Student: The target is an S-layer homology domain-containing protein from Treponema bryantii.

Target sequence: MEEEEISVGEFVSRLFELRFRTAAVKPAQSATEDILRYGHYRGWLEDQDERYPNATLNRQTAARIIHQFLKLECNVPDLADIAPALRLRDLYNCRACAEHIAQVYTRGIIKEESDFSDSSNNPVLLFNHLAPVTKTEAQKILEQLLKLIA

Starting minibinder: NEEEDRRFFRFLMRAARQQFRTRFRGSPEARARLREIERLYRAQRRRPTDETAERLLAALKRRLRAAQ

Predicted starting complex, target first:
């Protein structure tokens, strides 16, 4: 389980369940394909998310989906102060995802990784935006999200 | 692509302006550096080329990392 990667479709299904399991009014979708279509219609998913549900979820895609899900489905506004994210050495390496990373990292939803090979005294903090998301990491992400939206 | 770069630099400019307001208000050197970054940002918006983007990014990295 720790080594097992999560797919885009499975992660999105878990988000839908998290948001709507106890909602008084729930969209009628139950199949992954329908949930993905719903999320795309709502604006928190993109075409490639719906088109390739079996693709392995990586950390930059998780950051984007989570950020847009919070904003567009959960009405959670962006943080104004993202100073903690400026410590991520690789924040600037993905221009398309930097703002998404800054939001999900500063909110404590996705944690950093450390690289001690570059410094014996000051470990370099990395997001590793291309790394796959494991099912164990996805569960931790969902636990943090629940605290924010519950 | 150009839309991604526009959003990226808008985000970094917001971060730089916030950092000035919260950590460096009252410093003439910090104000001058922010004014230079603002000038580079306007140049990049006017001419979104690799050269203007890299010049702006280098200045932003120095500013944002130094405050950490």
């Amino acid at each position: 389980m720790e080594e097992e990667e999560i797919s885009v479709g499975e992660f999105v299904s878990r988000l839908f369940e998290l948001r709507f399991r106890t909602a008084a009014v729930k969209p009628a979708q139950s199949a992954t394909e329908d949930i993905l279509r719903y999320g795309h219609y709502r604006g928190w998913l993109e075409d490639q998310d719906e088109r390739y549900p079996n693709a392995t979820l990586n950390r930059q895609t998780a950051a984007r989906i989570i950020h847009q899900f919070l904003k567009l489905e959960c009405n959670v506004p962006d943080l104004a102060d993202i100073a903690p994210a400026l410590r991520l050495r690789d924040l600037y390496n993905c221009r398309a995802c930097a703002e998404h990373i800054a939001q999900v990292y500063t909110r404590g939803i996705i944690k950093e990784e450390s690289d001690f090979s570059d410094s014996s005294n000051n470990p370099v903090l990395l997001f590793n935006h291309l790394a796959p998301v494991t099912k164990t990491e996805a569960q931790k992400i969902l636990e943090q999200l629940l605290k924010l939206i519950a | 692509n150009e839309e991604e770069d526009r959003r990226f630099f808008r985000f970094l400019m917001r971060a730089a302006r916030q950092q000035f307001r919260t950590r460096f208000r009252g410093s003439p050197e910090a104000r001058a550096r922010l004014r230079e970054i603002e000038r580079l940002y306007r140049a990049q918006r006017r001419r979104p080329t690799d050269e203007t983007a890299e010049r702006l990014l280098a200045a932003l990295k120095r500013r944002l990392r130094a405050a950490q």

Tutor: All structures and outcomes here are computed predictions, untested by experiment.

Student: What do D5V, R14Y and R65Y do in the first step?

Tutor: Predicted affinity is much lower. In the starting design, binder Asp5 and Arg14 form salt bridges with target Arg95 and Glu99, while binder Arg65 hydrogen-bonds to the backbone of target Arg89. The replacements are uncharged and cannot form salt bridges, which may matter, but the variant has no reliable pose to inspect. The starting design remains the parent.

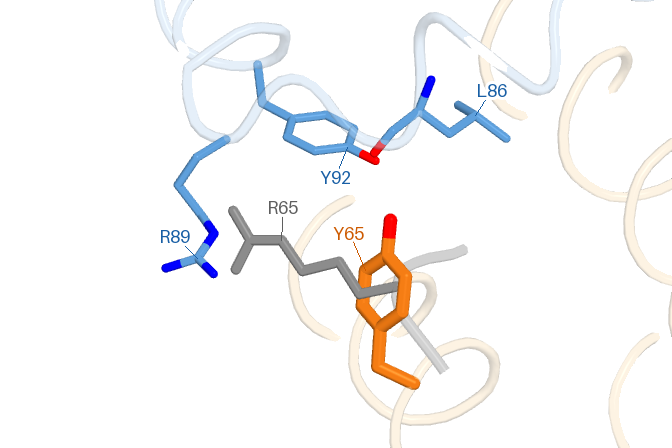
R65Y overlaid on the parent's pose near target Leu86, Arg89 and Tyr92, with the old side chain gray, the new one orange and target residues blue. Each close-up shows one of several predicted models, with close polar atoms joined by dashes; the discussion ignores those that don't recur across predictions.

Student: What about E4R, F9D and K61R?

Tutor: They give far lower predicted affinity. Binder Asp9 gains a salt bridge to target Arg95, which Phe9 only grazed, and binder Arg61 rests on target Tyr92 as Lys61 did. But the binder shifts, its position 4 nearly leaves target Ala96, and its Asp5 and Arg14 bridges break. One new charge pair apparently cannot compensate.

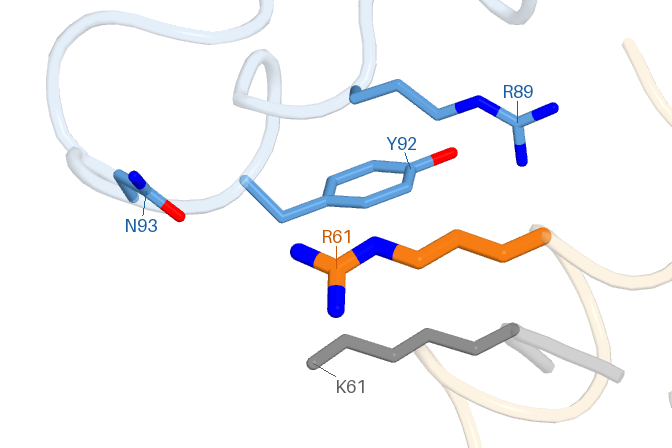
K61R beside target Arg89, Tyr92 and Asn93.

Student: And E4D, F9K, Q18E and K61G?

Tutor: Predicted affinity falls sharply, leaving no dependable pose. Judging from the parent, binder Lys9 could put positive charge near target Arg95, and binder Glu18 negative charge near target Asp81. Glycine at binder position 61 also removes the side chain lying against target Tyr92 and tends to destabilize helices.

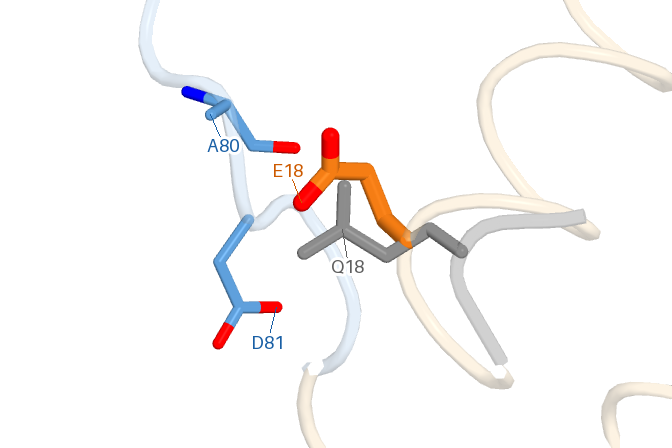
Q18E near target Ala80 and Asp81.

Student: How do A15Q, K61I and Q68N fare?

Tutor: Predicted affinity is higher, and this becomes the parent. On the binder's first helix, Ala15 scarcely reached target Ile82, whereas the longer Gln15 packs against both Ile82 and Leu86. On its third helix, Ile61 keeps the contact with target Tyr92, offering the ring a nonpolar partner. Binder Asn68 touches target Leu86 and Arg87 more lightly than Gln68 did. The added packing at 15 is a plausible cause, though no mutation is tested alone.

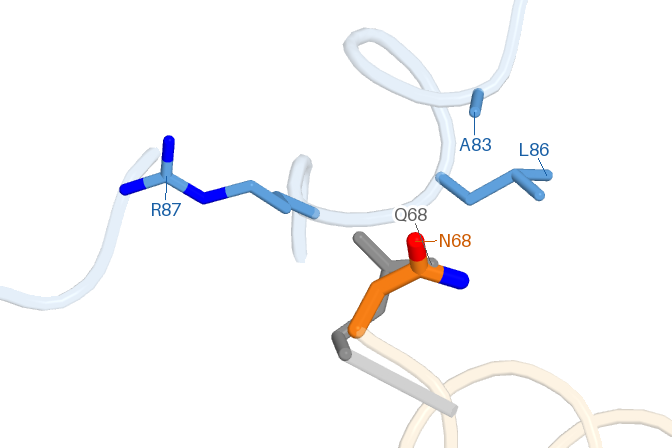
Q68N beside target Ala83, Leu86 and Arg87.

Student: What follows from M13V, R14D and L64A?

Tutor: A large drop in predicted affinity. Binder position 13 has no lasting target contact either way, and binder Ala64 still meets target Leu86. Binder Asp14, however, loses the bridge to target Glu99 and now shares its charge. That is my main suspect, though other contacts rearrange too, with binder Phe11 leaving target Ala98.

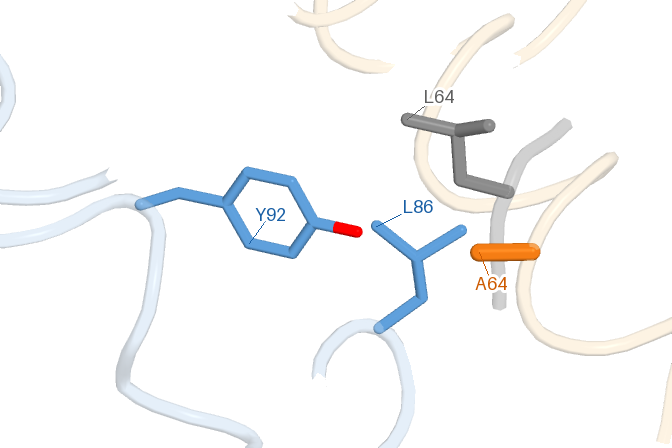
L64A near target Leu86 and Tyr92.

Student: Next come F11K, L12W and Q15L.

Tutor: Predicted affinity is far lower, and the placement is uncertain. In the parent, binder Phe11 nestles against target Ile82, Ala98, Glu99 and Ala102, a largely nonpolar patch that probably suits lysine poorly. Tryptophan may crowd target Tyr92 where binder Leu12 fitted, and binder Leu15 gives up glutamine's polar tip.

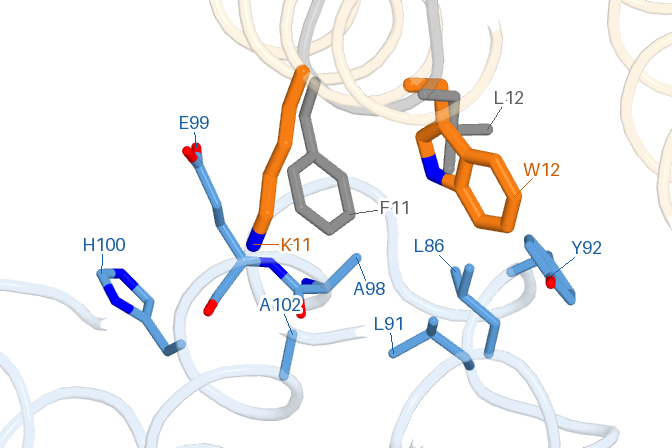
F11K and L12W overlaid on the parent's pose, with target residues including Tyr92, Ala98, Glu99 and Ala102.

Student: How about D5N, F11Y and Q15Y?

Tutor: Predicted affinity is much lower here too. Binder Asn5 lacks the charge that paired with target Arg95. Tyrosine adds a hydroxyl at binder position 11 and a bulky ring at 15, both beside target Ile82. Crowding is conceivable, but no trustworthy pose emerges to show it.

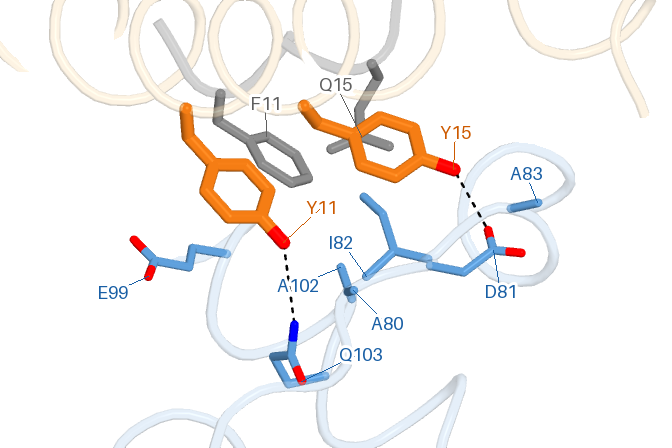
F11Y and Q15Y with target residues including Ile82, Glu99 and Ala102.

Student: What happens with E4A, R14K and L57T?

Tutor: The variant has far lower predicted affinity. Binder Ala4 still sits against target Ala96, and binder Thr57 gives up only a faint touch on target Tyr92. Binder Lys14 keeps the positive charge yet makes no stable contact with target Glu99. Arginine's longer reach and broad, hydrogen-bonding tip may be what that bridge needs.

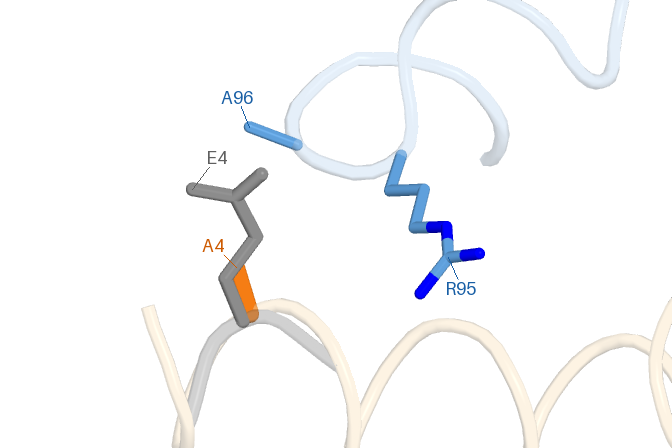
E4A near target Arg95 and Ala96.

Student: And if the mutations are D5P, F11M and R65A?

Tutor: Predicted affinity drops a long way, and the binder sits differently. Its Pro5 cannot form the bridge to target Arg95 and may disturb the helix. Its Met11 retains only target Ile82 from the patch Phe11 covered, suggesting that a flexible chain replaces the flat ring poorly. Binder Ala65 loses hold of target Arg89.

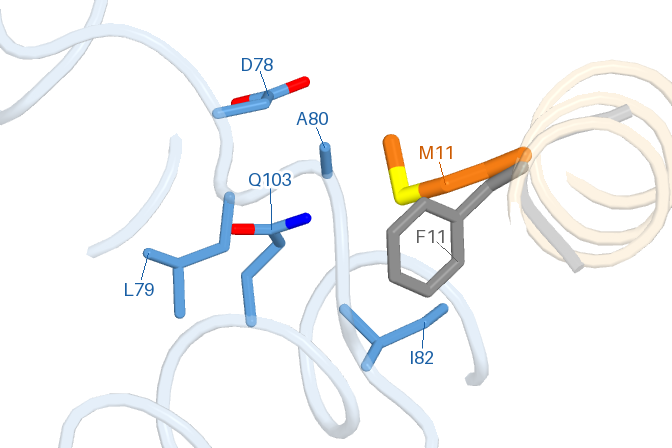
F11M, with the old binder overlaid on the new pose, near target Leu79, Ala80 and Ile82.

Student: What do E4D, R14Q, Q15H and I61Y give?

Tutor: Much lower predicted affinity, without a convincing pose. Neutral Gln14 on the binder cannot form a salt bridge with target Glu99. Rings also replace binder Gln15, beside target Ile82 and Leu86, and binder Ile61, beside target Tyr92. Their separate effects are unknown.

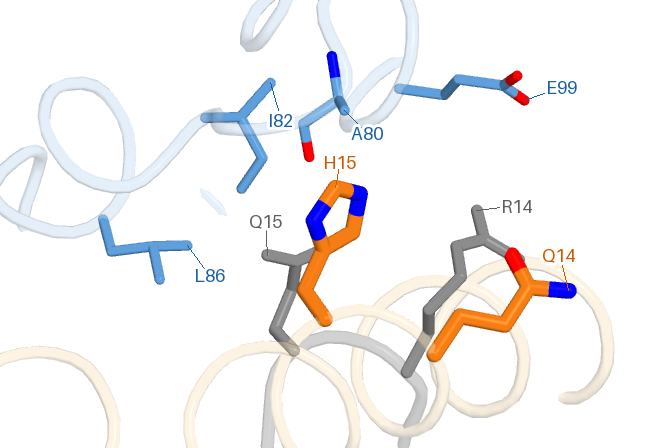
Q15H and R14Q with target Ala80, Ile82, Leu86 and Glu99.

Student: Now F8A, L12N, L57F and I61T?

Tutor: Predicted affinity is far below the parent's. Binder Phe8, Leu12 and Ile61 all packed around target Tyr92, and their replacements are smaller or more polar. The binder moves to another surface, where its Asn12 hydrogen-bonds to target Glu73 and its Phe57 meets target Phe16, Ile35 and Tyr38. Stripping the nonpolar cluster probably costs it the original site.

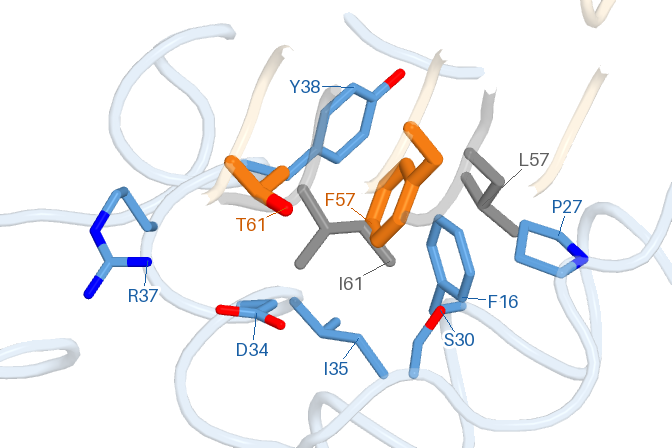
L57F and I61T, with the old binder overlaid on the new pose, near target Phe16, Asp34, Ile35 and Tyr38.

Student: Where do D5Q, F8W and F11R lead?

Tutor: To a steep fall in predicted affinity. Again the binder relocates: its Trp8 lies against target Tyr38 and Tyr41, its Gln5 merely brushes Tyr41, and its Arg11 finds no regular partner. Losing the bridge to target Arg95 while changing both phenylalanines likely removes too much of the original fit.

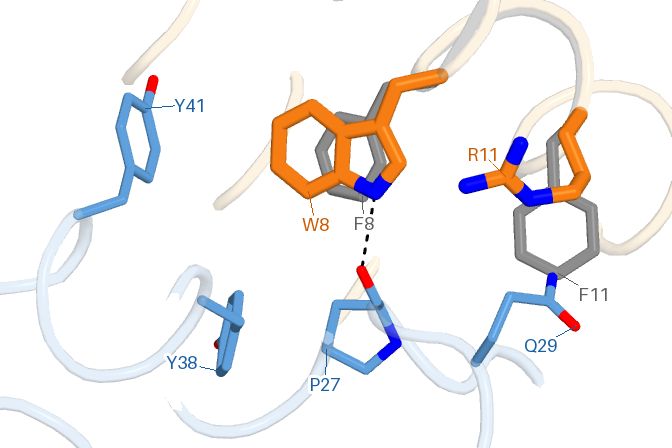
F8W and F11R, with the old binder overlaid on the new pose, near target Pro27, Gln29, Tyr38 and Tyr41.

Student: What of F24L, A53G, I61R and N68Q?

Tutor: Predicted affinity comes out much lower. Binder position 24 stays clear of the target, while 53 and 68 had only light contacts. Binder Arg61 still lies on target Tyr92, but the pose slips, separating binder Gln15 from target Leu86 and binder Arg65 from target Arg89. These contacts do not readily explain so large a drop. Glycine may weaken the binder's third helix.

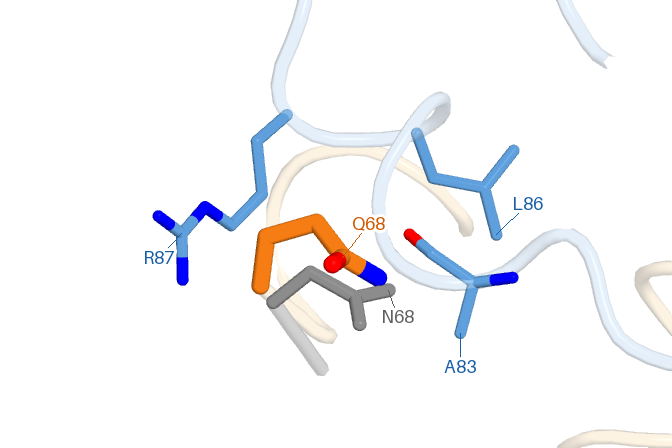
N68Q beside target Ala83, Leu86 and Arg87.

Student: And Q15L, Q18N, R65W and N68Q?

Tutor: This set lowers predicted affinity greatly, and the pose is unresolved. Binder Leu15 might be expected to suit target Ile82 and Leu86, but it has no side-chain hydrogen bonds to offer the nearby backbone. Binder Trp65 puts a bulky ring where arginine met target Arg89. Neither can be singled out.

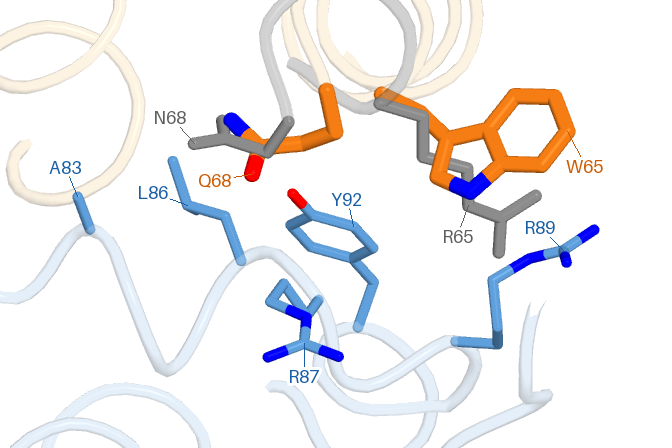
R65W and N68Q with target Ala83, Leu86, Arg87, Arg89 and Tyr92.

Student: How does the step with E4D, L12N, Q15M and A53T turn out?

Tutor: Predicted affinity is much lower, with no credible pose. Binder Asn12 puts a polar amide where leucine packed against target Tyr92, a likely cost. The changes to binder Glu4, Gln15 and Ala53, near target Ala96, Ile82 and Arg95 respectively, could also contribute.

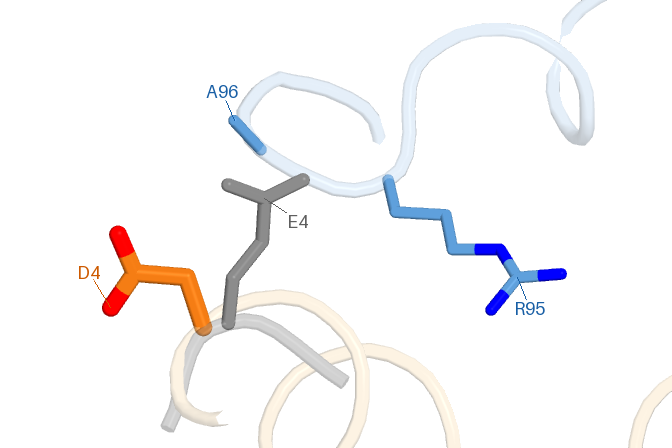
E4D overlaid on the parent's pose near target Arg95 and Ala96.

Student: What about E4T, Q18I, R33A and L64A?

Tutor: Predicted affinity is higher, so these mutations are kept. Binder Thr4 packs against target Arg95 as well as Ala96. Binder Ile18 settles on target Ala80 and Asp81, which Gln18 only skimmed. Nearby, binder Gln15 gains hydrogen bonds to the backbone of target Ala80 and Ile82, and binder Gln19 to target Asp81.

Binder position 33 stays off the interface. Binder Ala64 and Gln15 loosen on target Leu86, and binder Arg65 loses its hydrogen bond to target Arg89. The closer fit along the first helix seems to outweigh those losses, although the credit cannot be divided.

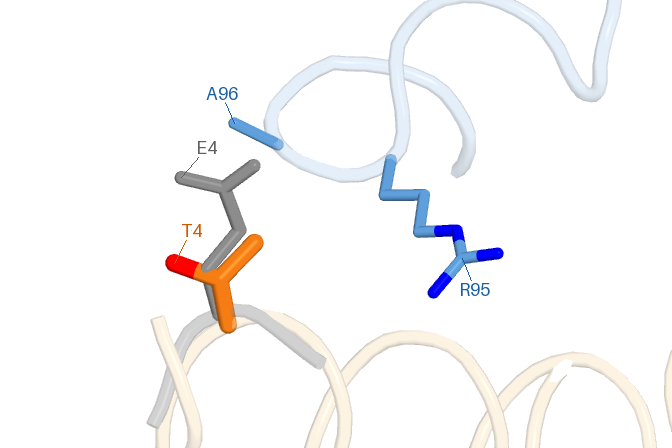
E4T beside target Arg95 and Ala96.

Student: Which design is best overall?

Tutor: That one, with far higher predicted affinity than the start and a confidently modelled interface. It carries A15Q, K61I and Q68N, plus E4T, Q18I, R33A and L64A.

Final sequence: NEETDRRFFRFLMRQARIQFRTRFRGSPEARAALREIERLYRAQRRRPTDETAERLLAALIRRARAAN

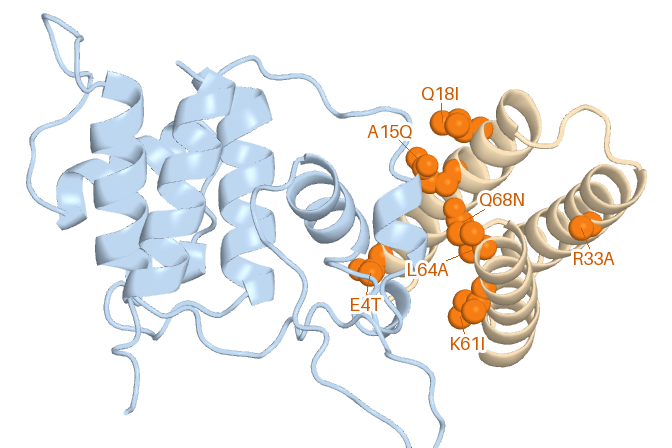
The whole final complex, with the target pale blue, the binder pale orange and side chains that differ from the start as orange spheres.

Student: So what does this target want from a binder?

Tutor: The predictions favor a nonpolar center, mostly on the binder's first helix. Binder Phe11 covers the patch around target Ile82, Ala98 and Ala102, while binder Phe8 and Leu12, with Leu57 and Ile61 from the third helix, gather around target Tyr92.

Around that center they favor matched charges: binder Asp5 and Glu54 with target Arg95, binder Arg14 with target Glu99, and binder Arg23 with target Asp81. Along the target loop from Ala80 to Ile82, they favor hydrogen-bonding glutamines at binder positions 15 and 19, and isoleucine packing at 18. Threonine suits binder position 4, and 64 can be small.

They disfavor replacing either central phenylalanine, making position 12 polar, removing the charge at 5, or exchanging Arg14, even for lysine. Since every step combines mutations, these preferences remain inferences about individual positions.